# Designing a minibinder against a DoxX family protein

The target is a DoxX family protein from Alloactinosynnema sp. L-07.

Target sequence: MLRRLARPMLAAIFIGGGLESLRDPAAHAEQAKALLDRLPGDSHTLVRLDGAVKVGAGAALALGRFPKASALLLFASLVPTTLGAHRFWAEKDAAVAKQEQVHFAKNLGLLGGLLLAITAAERQR

Starting binder sequence: GEEEEEEELEELADEYIEIIFEGYEIIVEELGAEDDPEIESVTSAAREAFENGDIDLVVILFTIALLLLAKRLN

Modelled complex:
């Protein structure tokens, strides 16, 4: 019962963020420019792919379908987002740095929730 | 001062990134991949990138490793 609420609650931000990445890849590509500049491929395409993964895996997690695999894919997607977009240690403006530190820390909480979903996934029938 | 605050943020970032590494290593153990030579090689390279301060490479290597781990669930 309670497990059913936790999965949709955890999934919600990924579905929302994934939809935004699909709708406005340019804004998200600018946030992660340093990382995306090192990758082969078009930045907008990479952002859209990440968005599609977030929406798809988020939906699967919310429905309880393939919860270990979906949580792992979300973990894999959130690490680049966090390290690429929330580099608080590199931000020159102190107010923005503080804001990015909070975003980073919130994403650590989400990674923790995903880790619990990965390790506590239905091993039993 | 401002230099001390900057150093504190860098130390915090190192701590946070280490937590991400620890989470990744828990996933490796959960999936039984500790002895997989591809996973071990990528993990070692990611830790070296972190020690060198190359966070972009850390992210790339983590993404590769996590996708390899996702493949094992099939």
């Amino acid at each position: 019962m309670l497990r059913r609420l936790a999965r949709p609650m955890l999934a919600a931000i990924f579905i929302g963020g994934g939809l935004e990445s699909l709708r406005d890849p340019a804004a998200h590509a600018e946030q992660a420019k340093a990382l995306l500049d090192r990758l082969p491929g078009d930045s907008h395409t990479l952002v859209r792919l990440d968005g599609a993964v977030k929406v798809g895996a988020g939906a699967a997690l919310a429905l309880g379908r393939f919860p270990k695999a979906s949580a792992l894919l979300l973990f894999a997607s959130l690490v680049p987002t966090t390290l690429g977009a929330h580099r608080f240690w590199a931000e020159k403006d102190a107010a923005v740095a503080k804001q990015e530190q909070v975003h980073f820390a919130k994403n650590l909480g989400l990674l923790g929730g995903l880790l619990l979903a990965i390790t506590a996934a239905e091993r039993q029938r | 001062g401002e230099e001390e605050e900057e150093e504190e943020l860098e130390e915090l970032a190192d701590e946070y990134i280490e937590i991400i590494f620890e989470g990744y290593e828990i996933i490796v153990e959960e999936l039984g991949a500790e002895d997989d030579p591809e996973i071990e090689s990528v993990t070692s390279a990611a830790r070296e990138a972190f020690e060198n301060g190359d966070i972009d490479l850390v992210v790339i290597l983590f993404t590769i490793a996590l996708l390899l781990l996702a493949k094992r669930l099939n």

All structures and effects on binding are computed, not measured, and reflect how a structure prediction model judges the interface.

## 1. Tyr16 to Lys

Changing Tyr16 to Lys, in the binder's first helix, is predicted to weaken binding. The tyrosine lies against target Phe88, Phe104, Ala105 and Leu108. Lysine keeps only Phe104 and Leu108, and binder Leu12 also loses target Gln101. A slender, charged side chain is probably a poor cover for this broad hydrophobic patch. The starting design remains the reference, the best so far, on which each new mutant is built.

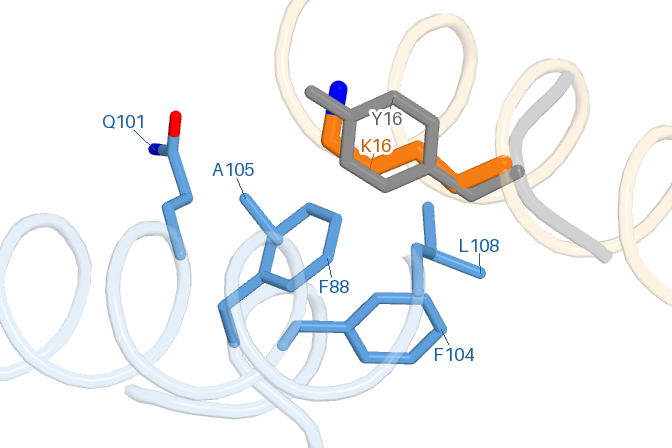
Tyr16 to Lys, with the old side chain gray, the new one orange, and target Phe88, Gln101, Phe104, Ala105 and Leu108 blue. In every panel, a dashed line is a polar contact in that particular model; only those that persist from model to model count as bonds in the text.

## 2. Leu66 to Val and Leu73 to Phe

Leu66 to Val with Leu73 to Phe, both in the binder's third helix, comes out behind in the prediction. Valine keeps target Ala76 but loses Phe75, while the new phenylalanine only grazes Lys68, where leucine rested against target Lys68 and Ala69. Binder Ile27 and Ala70 lose target Leu72, and the salt bridge from binder Glu30 to Lys68 breaks. This end of the interface seems to loosen, though either mutation could be responsible.

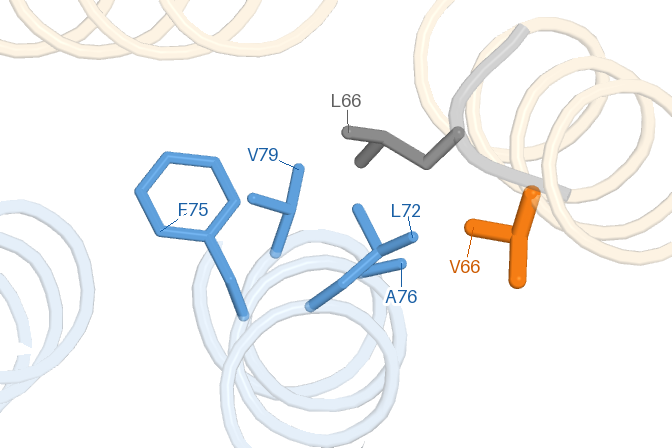
Leu66 to Val beside target Leu72, Phe75, Ala76 and Val79.

## 3. Ile20 to Ala and Phe62 to Tyr

Together, Ile20 to Ala and Phe62 to Tyr are predicted to weaken binding greatly. In the reference, Ile20 reaches from the first helix to target Val79, Leu83, Phe104, Leu108 and Leu111, and Phe62 meets Val79 from the third. The mutant cannot be placed reliably, so its contacts are unknown. Alanine may leave a cavity, and tyrosine may bring a hydroxyl into nonpolar surroundings.

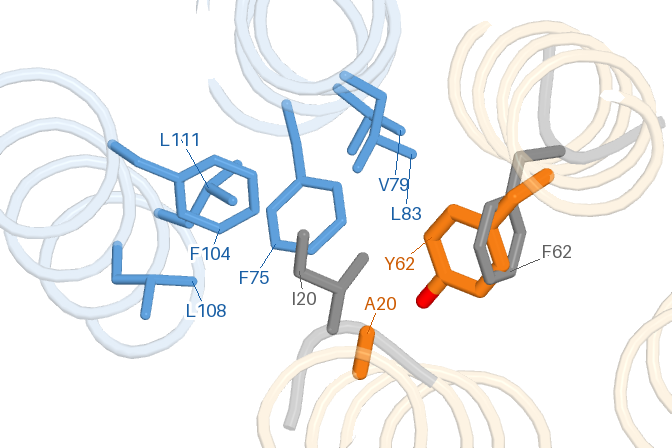
Ile20 to Ala and Phe62 to Tyr, laid onto the reference pose, near target Val79, Leu83, Phe104 and Leu108.

## 4. Ile27 to Trp, Asp56 to Ile and Leu57 to Tyr

The mutant combining Ile27 to Trp, Asp56 to Ile and Leu57 to Tyr falls far behind in the prediction. The binder shifts, and its position 27 leaves target Leu72, Phe75, Leu115 and Ile118 for Leu83, Trp89 and Phe104. Position 56 trades salt bridges with target Arg38 and Arg87 for contact with Ile118, and Tyr57 finds no lasting partner. Excess bulk at 27 and lost charge at 56 are both plausible causes.

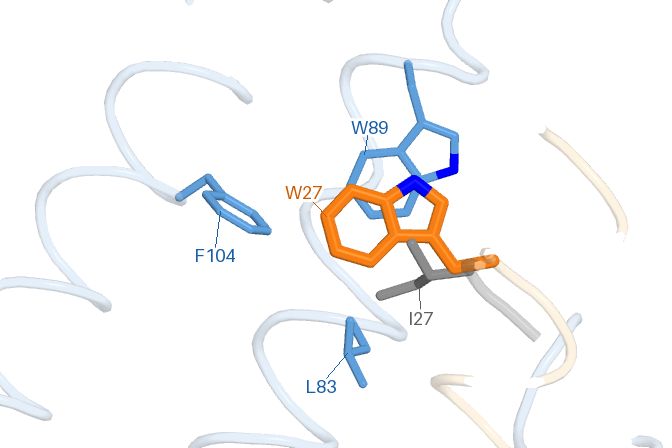
Ile27 to Trp, with the old binder laid onto the new pose, near target Leu83, Trp89 and Phe104.

## 5. Glu6 to Met

Glu6 to Met, early in the first helix, leaves predicted binding about the same. Glutamate has no consistent target contact, and methionine only brushes target Trp89, probably burying too little surface to matter. The mutation is not kept.

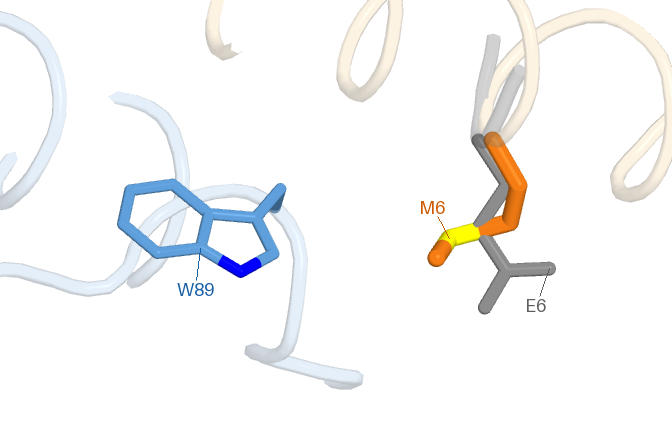
Glu6 to Met beside target Trp89.

## 6. Tyr16 to Phe, Ile20 to Val and Glu30 to Asn

Weaker binding is predicted for Tyr16 to Phe, Ile20 to Val and Glu30 to Asn, all in the first helix. Phenylalanine preserves the tyrosine's contacts, but valine holds only target Val79, giving up Leu83, Phe104, Leu108 and Leu111. Asn30 replaces the salt bridge to target Lys68 with a hydrogen bond. The lost packing at position 20 is a likely contributor, although this mutant does not isolate it.

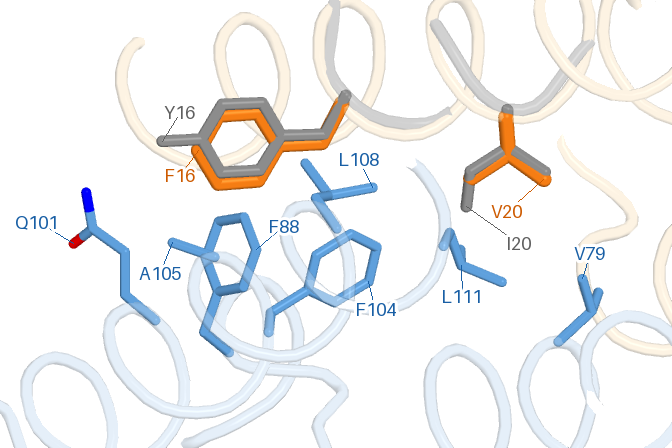
Tyr16 to Phe and Ile20 to Val near target Val79, Phe88, Phe104, Leu108 and Leu111.

## 7. Gly23 to Met

Gly23 to Met, in the first helix, is predicted to strengthen binding. Glycine hardly reaches target Phe75 and Leu115, whereas methionine settles against both and adds Leu111. Its flexible, nonpolar side chain appears to fill an empty space, and it also generally favors a helix more than glycine does. This mutant becomes the reference.

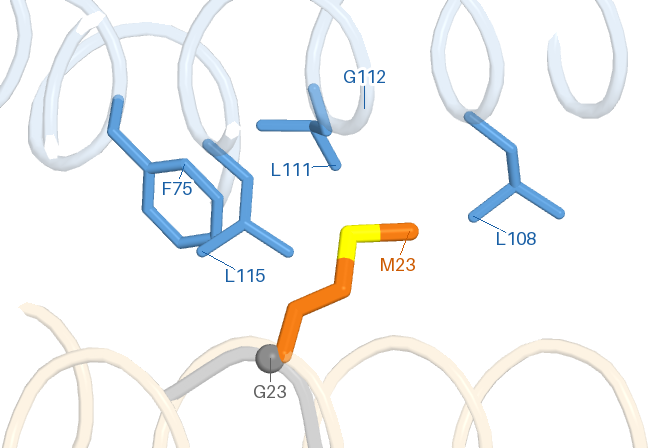
Gly23 to Met among target Phe75, Leu108, Leu111, Gly112 and Leu115.

## 8. Phe62 to Leu

With Phe62 to Leu, in the third helix, the design comes out ahead in the prediction. Leucine touches target Val79 more lightly than the ring did, and binder Ile20 loses Val79, so the contacts do not explain the gain. Leu62 joins Met23 in the reference.

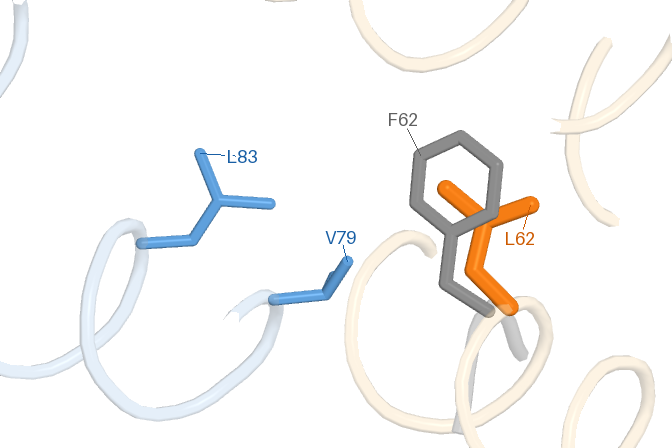
Phe62 to Leu beside target Val79 and Leu83.

## 9. Leu31 to Ile

Leu31 to Ile comes out about level in the prediction and is set aside. Late in the first helix, leucine skims target Lys68 and Leu72, and isoleucine skims only Lys68. Exchanging similar side chains at the rim seems to matter little.

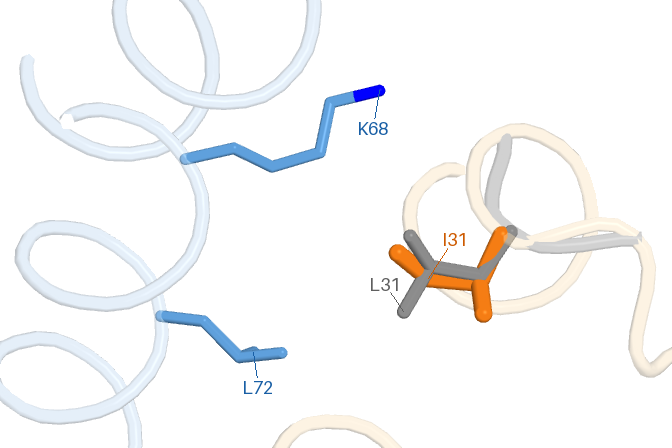
Leu31 to Ile near target Lys68 and Leu72.

## 10. Glu5 to His and Leu57 to Tyr

Predicted binding is essentially unchanged by Glu5 to His with Leu57 to Tyr. Position 5, in the binder's opening loop, loses a faint contact with target Ala94. Position 57, in the third helix, grazes target Arg38 with either side chain. Both look peripheral, and the reference stands.

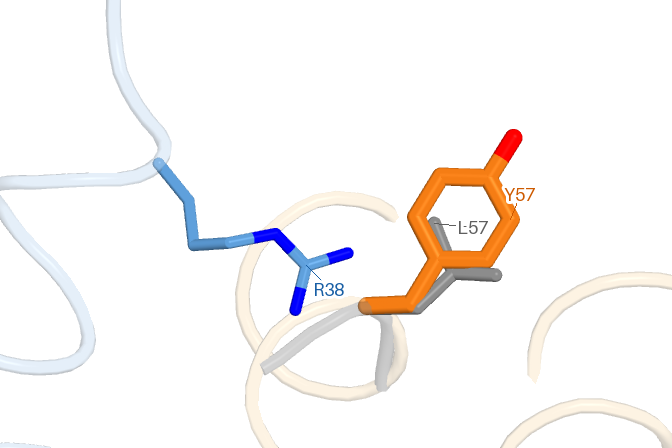
Leu57 to Tyr beside target Arg38.

## 11. Glu6 to Met

Glu6 to Met, now alongside Met23 and Leu62, again makes no clear difference to the prediction. Methionine lightly touches target Trp89 and Glu91, where glutamate has no stable partner. Such glancing contacts apparently add little, and the reference keeps Glu6.

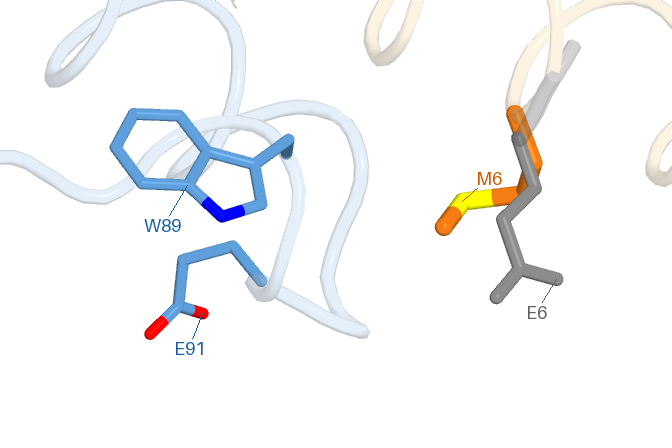
Glu6 to Met near target Trp89 and Glu91.

## 12. Glu30 to Lys

The charge reversal Glu30 to Lys is predicted to bind about as well as the reference. The salt bridge with target Lys68 disappears, but the new lysine stays against target Thr119 and forms a hydrogen bond to its backbone. The new bond may offset the loss, or the bridge may be worth little. Glu30 stays.

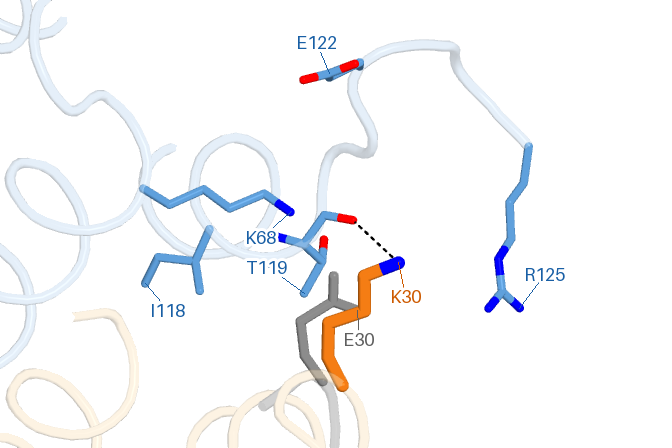
Glu30 to Lys among target Lys68, Ile118, Thr119, Glu122 and Arg125.

## 13. Leu66 to Thr

Leu66 to Thr is predicted to weaken binding sharply. The reference leucine covers target Phe75, Ala76 and Val79, while threonine meets Leu72 and Ala76. New contacts from binder Ile20 to target Val79, and from binder Tyr24 to Phe75 and Val79, do not compensate. Like valine in mutant 2, threonine is short, branches near the backbone and loses Phe75, suggesting that this site needs leucine's reach. Burying a hydroxyl may add to the cost.

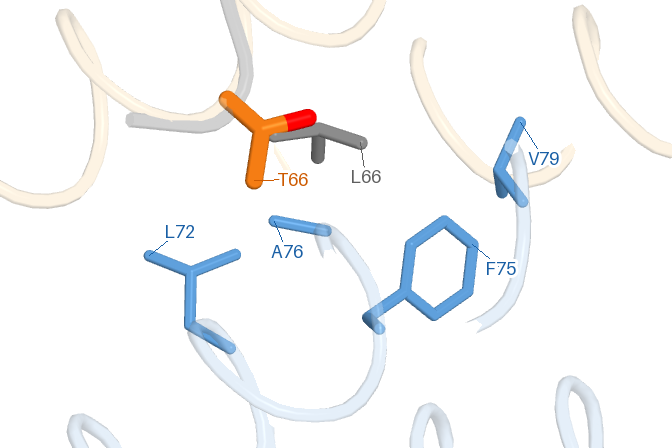
Leu66 to Thr beside target Leu72, Phe75, Ala76 and Val79.

## 14. Leu12 to Gln and Leu73 to Ile

Pairing Leu12 to Gln with Leu73 to Ile yields a near tie in the prediction. In the first helix, Gln12 exchanges packing against target Phe88 and Gln101 for a hydrogen bond to Gln101. Binder Ile73 retains target Lys68 and Ala69. Each new side chain seems an adequate substitute, but neither is carried forward.

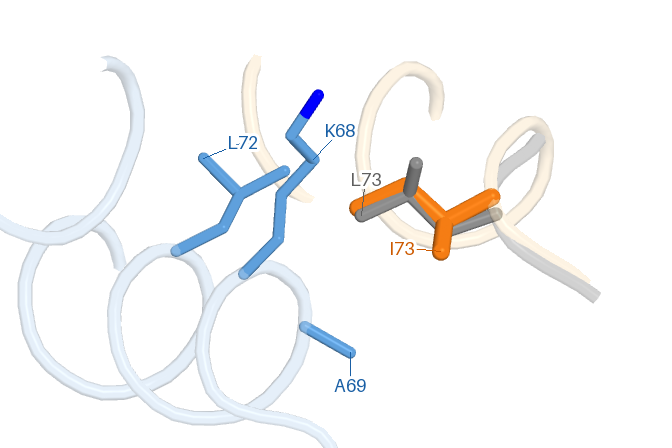
Binder Leu73 to Ile near target Lys68, Ala69 and Leu72.

## 15. Glu4 to Pro, Glu6 to Met and Leu9 to Asn

The combination of Glu4 to Pro, Glu6 to Met and Leu9 to Asn comes out ahead in the prediction. In the first helix, Asn9 keeps target Phe88 and adds Trp89, which binder Ile55 loses. Met6 brushes target Trp89, Glu91 and Lys92, and position 4, in the loop, still has no regular partner. Since Met6 alone was neutral, the gain probably involves Pro4, Asn9 or the combination. All three enter the reference.

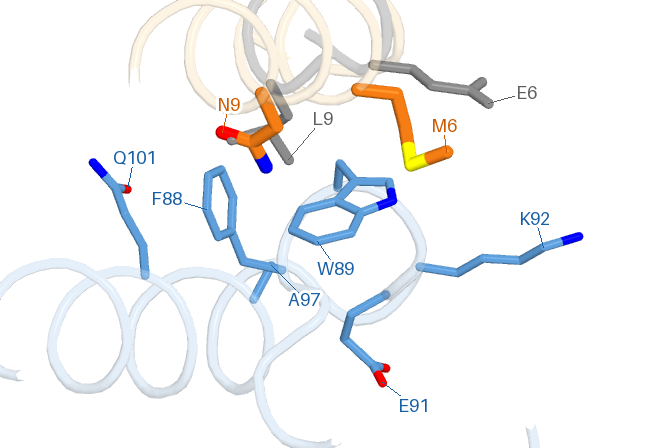
Leu9 to Asn and Glu6 to Met near target Phe88, Trp89, Glu91 and Lys92.

## 16. Glu5 to Thr

Glu5 to Thr has no appreciable effect on predicted binding and is not adopted. As with histidine, only a faint contact with target Ala94 is lost, which suggests that this loop position contributes little.

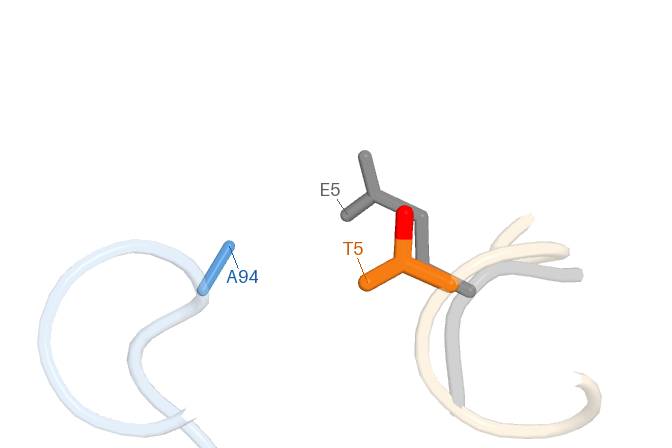
Glu5 to Thr beside target Ala94.

## 17. Asp56 to Glu

Stronger binding is predicted for Asp56 to Glu, in the third helix. Glutamate keeps the salt bridge to target Arg87 and the packing against Leu35 and Arg38, and adds Ala34, although the bridge to Arg38 is lost. Binder Ile60 also gains target Leu35. The extra methylene may improve the fit while preserving the negative charge. Glu56 is carried forward.

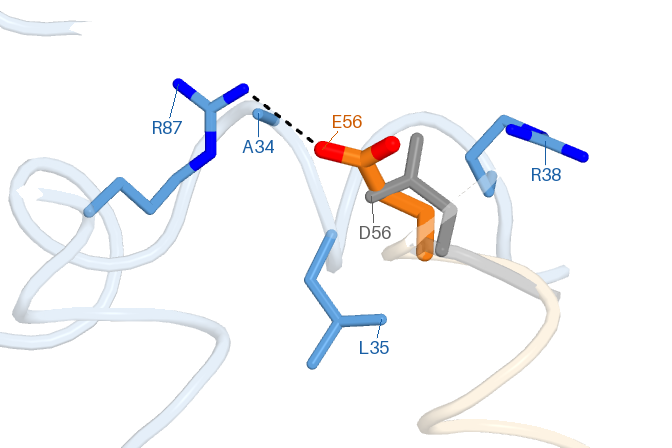
Asp56 to Glu among target Ala34, Leu35, Arg38 and Arg87.

## 18. Val59 to Ala and Ala70 to Tyr

Val59 to Ala with Ala70 to Tyr, both in the third helix, is predicted to strengthen binding. Ala59 keeps valine's partners, target Leu35, Pro80 and Leu83, while Tyr70 extends beyond target Leu72 to the target's Ala69 and Leu73. Elsewhere, binder Tyr16 gains target Ala105, binder Ile55 gains target Leu83, and binder Ile20 trades Leu83 for Val79. The ring may bury more surface while the alanine lets the helix settle, but their shares cannot be separated. This mutant becomes the reference.

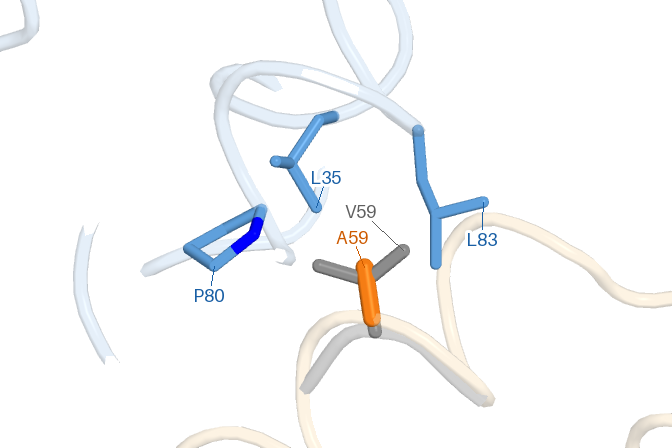
Val59 to Ala beside target Leu35, Pro80 and Leu83.

## 19. Leu31 to Glu, Asp54 to Asn and Glu56 to Asn

Leu31 to Glu, Asp54 to Asn and Glu56 to Asn together come out far behind in the prediction. The salt bridges from binder loop residue Asp54 to target Arg38 and from binder Glu56 to target Arg87 vanish, and the binder sits differently. Glu31 now meets target Trp89, Asn56 hydrogen-bonds to target Glu122, and Asn54 has no lasting partner. The acidic pair may help orient the binder, though the new charge at 31 could also drive the move. The reference stands.

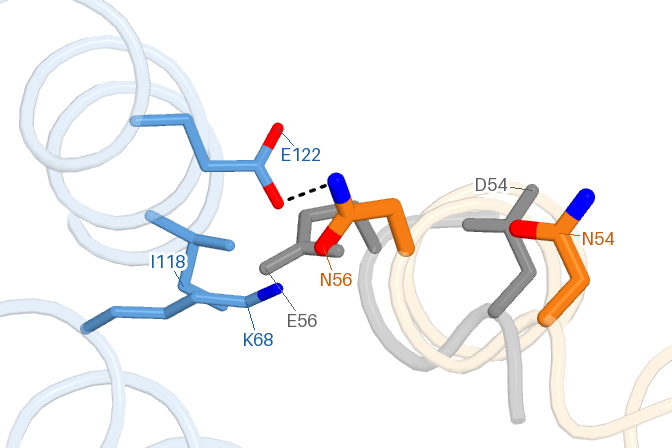
Glu56 to Asn and Asp54 to Asn, with the old binder laid onto the new pose, near target Lys68, Ile118 and Glu122.

## What this target wants from a binder

The best design is mutant 18, far ahead of the start in the prediction. It carries Pro4, Met6, Asn9, Met23, Glu56, Ala59, Leu62 and Tyr70.

Final binder sequence: GEEPEMEENEELADEYIEIIFEMYEIIVEELGAEDDPEIESVTSAAREAFENGDIELVAILLTIALLLLYKRLN

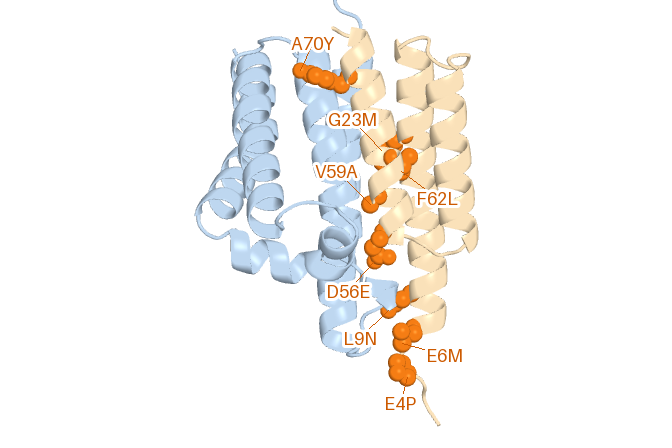
The final complex, with the target pale blue, the binder pale orange, and side chains that differ from the start as orange spheres.

The predictions favor a broad hydrophobic face formed by the binder's first and third helices. On the first, that means an aromatic ring at 16 against target Phe88 and Phe104, isoleucine at 20 and 27, and methionine at 23 against target Phe75, Leu111 and Leu115. On the third, they favor leucine at 66, leucine over phenylalanine at 62, and a small residue at 59 paired with tyrosine at 70.

Beside this face, the favored designs keep acids at binder positions 54 and 56 opposite target Arg38 and Arg87, with glutamate preferred at 56. Binder Pro4, Met6 and Asn9 are favored as a group, while positions 5, 12, 30 and 57 tolerate some change.

The clearest things to avoid are lysine at 16 and a short polar residue at 66. On the less direct evidence of combined mutations, the predictions also disfavor shrinking position 20, placing bulky rings at 27 or 73, and removing the negative charges that face the target's arginines.